# Antibody variants against a bacterial cytosine methyltransferase

The site on this cytosine methyltransferase posed a mixed chemical problem: nonpolar side chains from a helix, a strand and the C-terminal tail lay among charged and polar groups. An antibody Fv had to cover the former without stranding the latter away from water.

Target: MDNYHNLPQKKEIRRTLRNTLTPAEATLWKALKGGQLTGRKFRRQHSAGAYILDFYCPEERLAIELDGAGHYTVSGNQHDAARTAYLNTLGIRVIRFENKLIWSALESVLQTIESKFHLI

Starting design: VH: QVQLVQSGAEVKKPGSSVKVSCKASGGSISALPLSWVRQAPGQGLEYLGEVEPLLGETNYNKKFKGRVTITADKSTSTAYMELSSLRSEDTAVYYCARLNSGLSLKPRTLAYWGQGTMVTVSS VL: DVVMTQSPLSLPVTLGQPASISCRSSQSLLTRYGESLLNWFQQRPGQSPRRLIYKVSDRDSGVPDRFSGSGSGTDFTLKISRVEAEDVGVYYCMQSTYIPPTFGQGTKLEIK

All structures and binding outcomes were computed, not measured. Residues were numbered sequentially along each chain.

## Design 1: heavy-chain L32G and T58S

L32, in CDR-H1, only grazed target Q111, and T58, in CDR-H2, had no stable contact. The design ranked better than the start and became the running best.

Neither new residue added a contact. However, heavy-chain R108 gained packing on target L110 and Q111 and a salt bridge to E114, while heavy-chain E52 lost its packing on target T112. Removing the leucine may have let CDR-H3 settle against the helix, although neither replacement was tested alone.

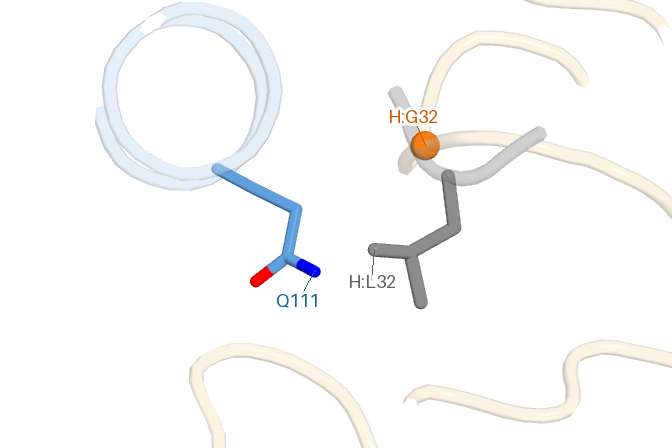
Heavy-chain L32G beside target Q111, with the old side chain gray, the new residue orange and the target blue. Dashes in these pictures mark polar contacts in a single prediction; only those that persist from model to model count as bonds in the text.

## Design 2: heavy-chain L54V and light-chain L37D

Heavy-chain L54 sat against target F97, L101, S108 and V109, and light-chain L37 against target L119. The modelled interaction became far weaker, and both replacements were dropped.

No reliable pose emerged. Valine may have been too short for the hydrophobic patch, and aspartate probably suited a leucine neighbour poorly.

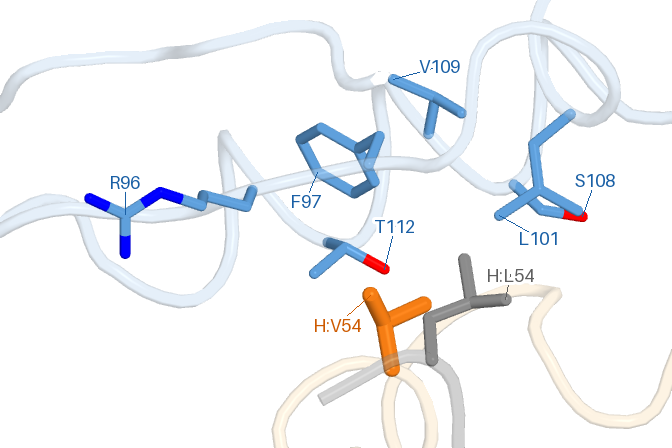
Heavy-chain L54V with target F97, L101, S108 and V109.

## Design 3: heavy-chain L54W and light-chain L37F

The same leucines, facing the target's F97 patch and L119 respectively, became aromatic. This design ranked far worse than the running best and was set aside.

The complex could not be placed with confidence. Hydrophobicity alone seemed insufficient, perhaps because one or both rings were too bulky.

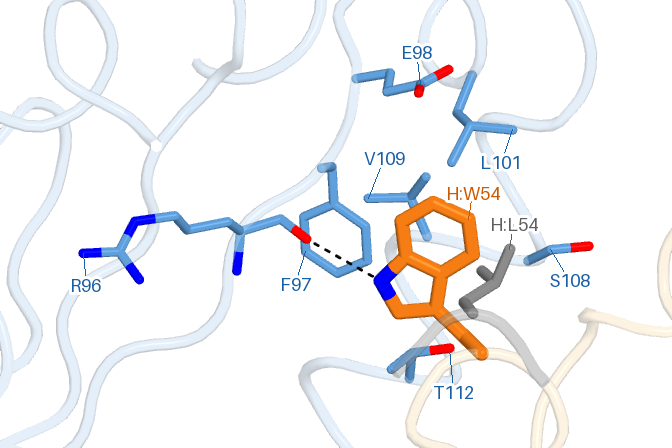
Heavy-chain L54W with target F97, L101, S108 and V109.

## Design 4: heavy-chain R108K and light-chain Y33K

R108 formed salt bridges with target E107 and E114 and lay against L110 and Q111. Light-chain Y33 rested on target R40 and L119 and hydrogen-bonded to R40, E60 and the H118 backbone. The modelled interaction weakened, so the running best stood.

Heavy-chain K108 merely brushed target E107, and light-chain K33 contacted target T38. Light-chain R32 gained a salt bridge to target E60. Losing either the arginine's network or the tyrosine's ring could have explained the decline.

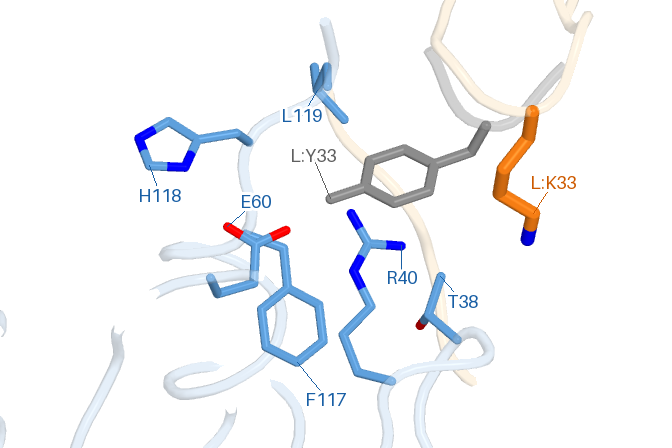
Light-chain Y33K with target T38, R40, E60, H118 and L119.

## Design 5: heavy-chain E52L

In the running best, E52 of CDR-H2 hydrogen-bonded to target S115. Leucine strengthened the modelled interaction and was carried forward.

L52 made only glancing contact with target S115 and K116. Heavy-chain R108 lost its packing on target L110, and light-chain R32 its salt bridge to target E59. The contacts did not explain the gain; leucine possibly avoided the cost of partly burying a carboxylate.

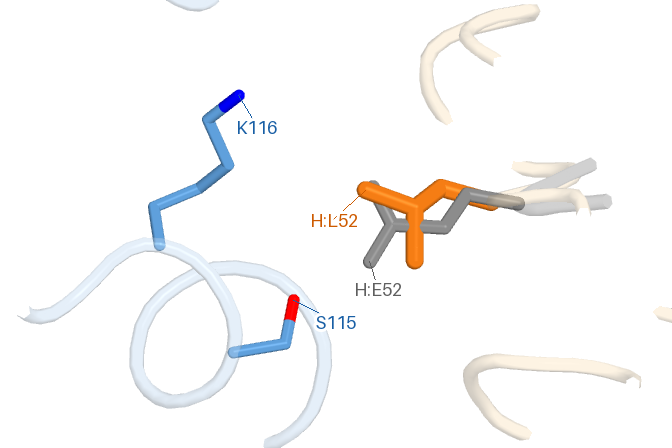
Heavy-chain E52L with target S115 and K116.

## Design 6: heavy-chain A31S and L99P

A31 lightly touched target S108 and Q111, while L99, in CDR-H3, had no persistent partner. The pair ranked better and joined the running best.

S31 hydrogen-bonded to target S108, and P99 stayed out of contact. Heavy-chain N100 gained a backbone hydrogen bond to target Q111, heavy-chain L103 exchanged target L119 for L110, and light-chain R32 regained its bridge to target E59. The new hydroxyl, a proline-stiffened loop or both may have contributed.

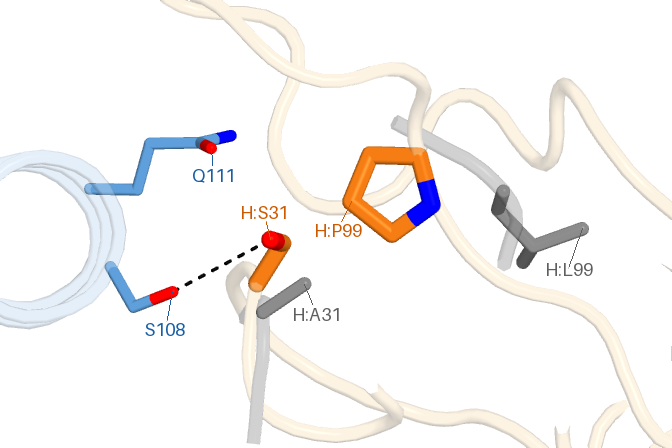
Heavy-chain A31S and L99P with target S108 and Q111.

## Design 7: heavy-chain L55F and light-chain R32L

L55 nestled against target I95, F97 and T112. Light-chain R32 bridged to target E59, lay near the like-charged R40, contacted L119 and I120, and shared a backbone hydrogen bond with L119. A far weaker modelled interaction left the running best unchanged.

No dependable pose was obtained. Phenylalanine may have crowded the space between strand and helix, although the loss of arginine was not assessed separately.

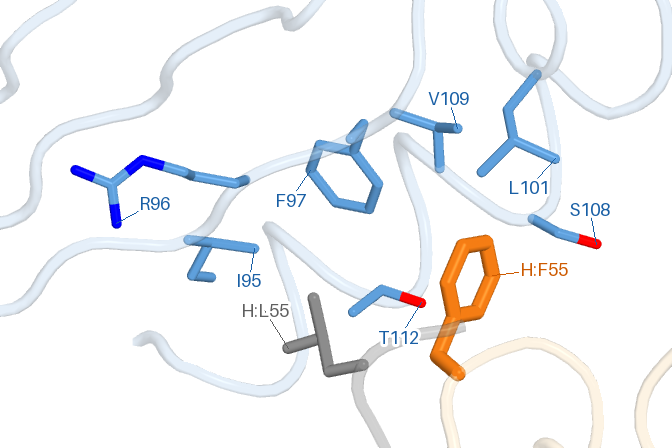
Heavy-chain L55F with target I95, F97 and T112.

## Design 8: heavy-chain S101K and P107K

Within CDR-H3, S101 skimmed target E107 and Q111, and P107 rested on target S115. The ranking hardly moved, and neither lysine was kept.

K101 touched the same residues just as faintly, and K107 had no lasting contact. Neither formed a salt bridge, suggesting that the added charges remained in solvent.

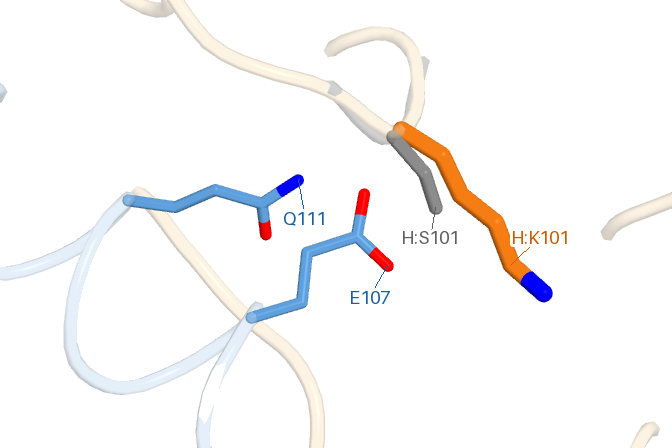
Heavy-chain S101K with target E107 and Q111.

## Design 9: heavy-chain L54I and light-chain T31V

L54 covered the target's F97 patch, and light-chain T31 lay against target L119. The design ranked about level with the running best and was not adopted.

I54 kept the leucine's partners, consistent with a preference for an aliphatic side chain of that size. Light-chain V31 met target I120, light-chain R32 left target L119 and R40, and light-chain Y33 reached target G39 and E59. Heavy-chain K106 bridged to target E114. These gains and losses may have cancelled.

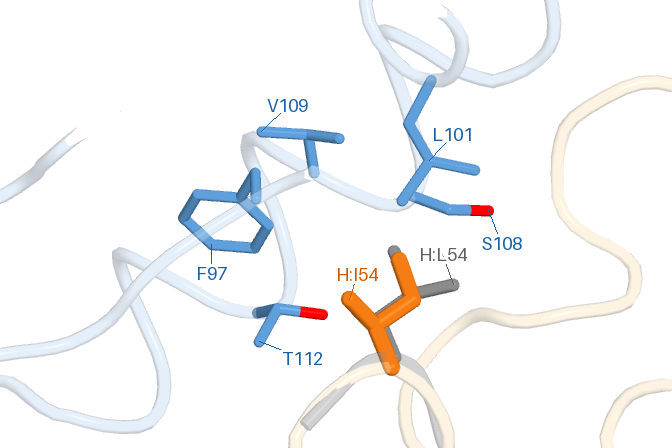
Heavy-chain L54I with target F97, L101, S108 and V109.

## Design 10: heavy-chain G102A and S104D

Both residues made backbone hydrogen bonds, G102 to target E107 and Q111, and S104 to target E114. The modelled interaction was essentially unchanged, and the running best remained.

Neither new residue held a steady contact, while heavy-chain K106 settled against target T38. The lost bonds were apparently dispensable or compensated.

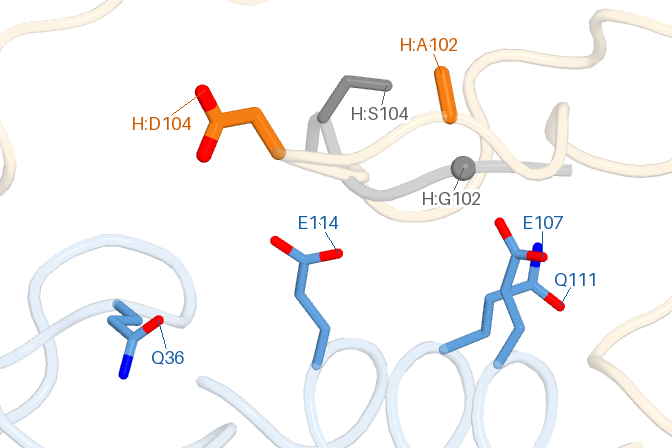
Heavy-chain G102A and S104D with target Q36, E107, Q111 and E114.

## Design 11: heavy-chain L52S and light-chain Y33Q

L52 grazed target S115 and K116. Light-chain Y33 lay across target T38, R40 and L119 and hydrogen-bonded to R40. This combination ranked worse and was discarded.

S52 had no stable partner, and Q33 scarcely reached target T38 and R40. As in design 4, lost aromatic packing was a plausible cause, though removing L52 may also have mattered.

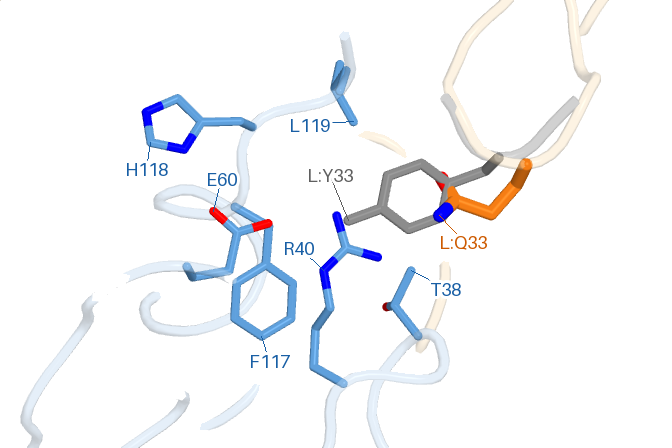
Light-chain Y33Q with target T38, R40 and L119.

## Design 12: light-chain R32M and T97V

R32 engaged target E59, L119 and I120, and T97, in CDR-L3, also contacted I120. The result was a near tie, so neither replacement was retained.

M32 packed against target I120 and shared a backbone hydrogen bond with it, while V97 only brushed it. Light-chain Y33 traded target L119 for G39, I120 and a hydrogen bond to E59, possibly offsetting the lost salt bridge.

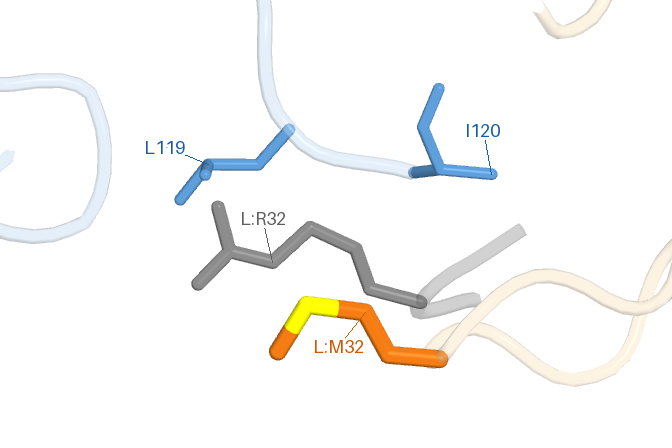
Light-chain R32M with target L119 and I120, the old binder overlaid on the new pose.

## Design 13: light-chain R32N and Y33F

Both residues packed against the target's tail, with R32 also bridging to target E59 and Y33 hydrogen-bonding to target R40. The modelled interaction stayed about as strong, and the running best was kept.

N32 made only marginal contact with target I120, whereas F33 preserved the packing on target T38, R40 and L119. The ring thus appeared more important than its hydroxyl or the neighbouring charge.

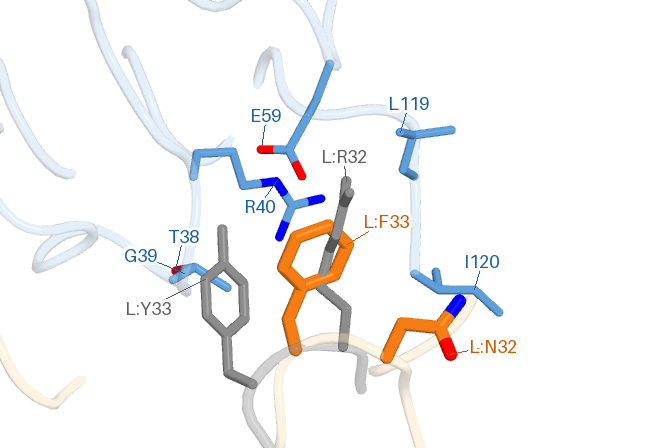
Light-chain R32N and Y33F with target T38, R40, E59, L119 and I120, the old binder overlaid on the new pose.

## Design 14: heavy-chain G32Q and R108E

G32 lightly touched target Q111 and T112, and R108 by now only skimmed target S115. The design ranked far worse and was not carried forward.

Q32 hydrogen-bonded to target Q111, and E108 had no consistent contact, which did not account for so large a decline. Glutamate may have been repelled by target E107 and E114, or renewed bulk at position 32 may have displaced the loops.

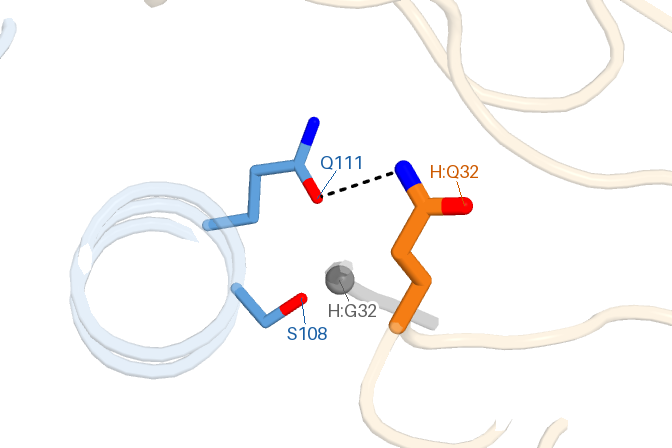
Heavy-chain G32Q with target S108 and Q111, the old binder overlaid on the new pose.

## Heavy-chain A31S, L32G, E52L, T58S and L99P combined

Design 6, carrying these replacements, was the best overall. It ranked far better than the start, and its interface was predicted with confidence.

Final design: VH: QVQLVQSGAEVKKPGSSVKVSCKASGGSISSGPLSWVRQAPGQGLEYLGEVLPLLGESNYNKKFKGRVTITADKSTSTAYMELSSLRSEDTAVYYCARPNSGLSLKPRTLAYWGQGTMVTVSS VL: DVVMTQSPLSLPVTLGQPASISCRSSQSLLTRYGESLLNWFQQRPGQSPRRLIYKVSDRDSGVPDRFSGSGSGTDFTLKISRVEAEDVGVYYCMQSTYIPPTFGQGTKLEIK

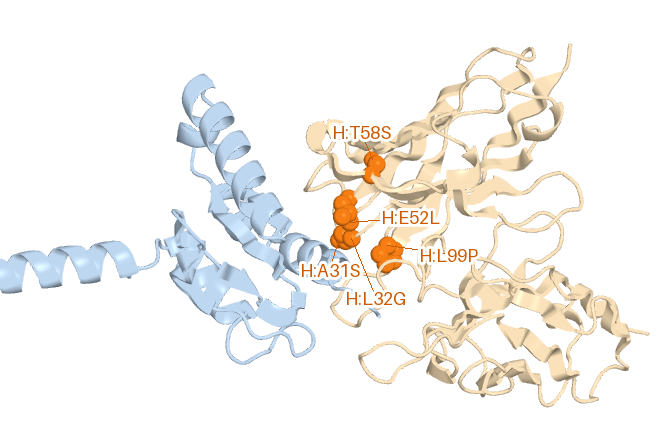
The whole final complex, with the target pale blue, the binder pale orange and side chains differing from the start as orange spheres.

## What the predictions favored

The predictions favored medium-sized aliphatic side chains on the patch around target F97: leucine or isoleucine at heavy-chain 54 and leucine at 55. Around target L119, they favored leucine at light-chain 37 and an aromatic ring at light-chain 33, while light-chain 32 tolerated methionine or asparagine. Along the target helix, the preferred heavy chain had small residues at 31 and 32, leucine rather than glutamate at 52, proline at 99 and arginine at 108, with E57 bridging to target K116.

The changes to avoid were valine or tryptophan at heavy-chain 54, phenylalanine at heavy-chain 55, aspartate or phenylalanine at light-chain 37, loss of the ring at light-chain 33, and heavy-chain Q32 combined with E108. Only heavy-chain E52L was tested alone, so the other preferences remained inferences from paired replacements and modelled contacts.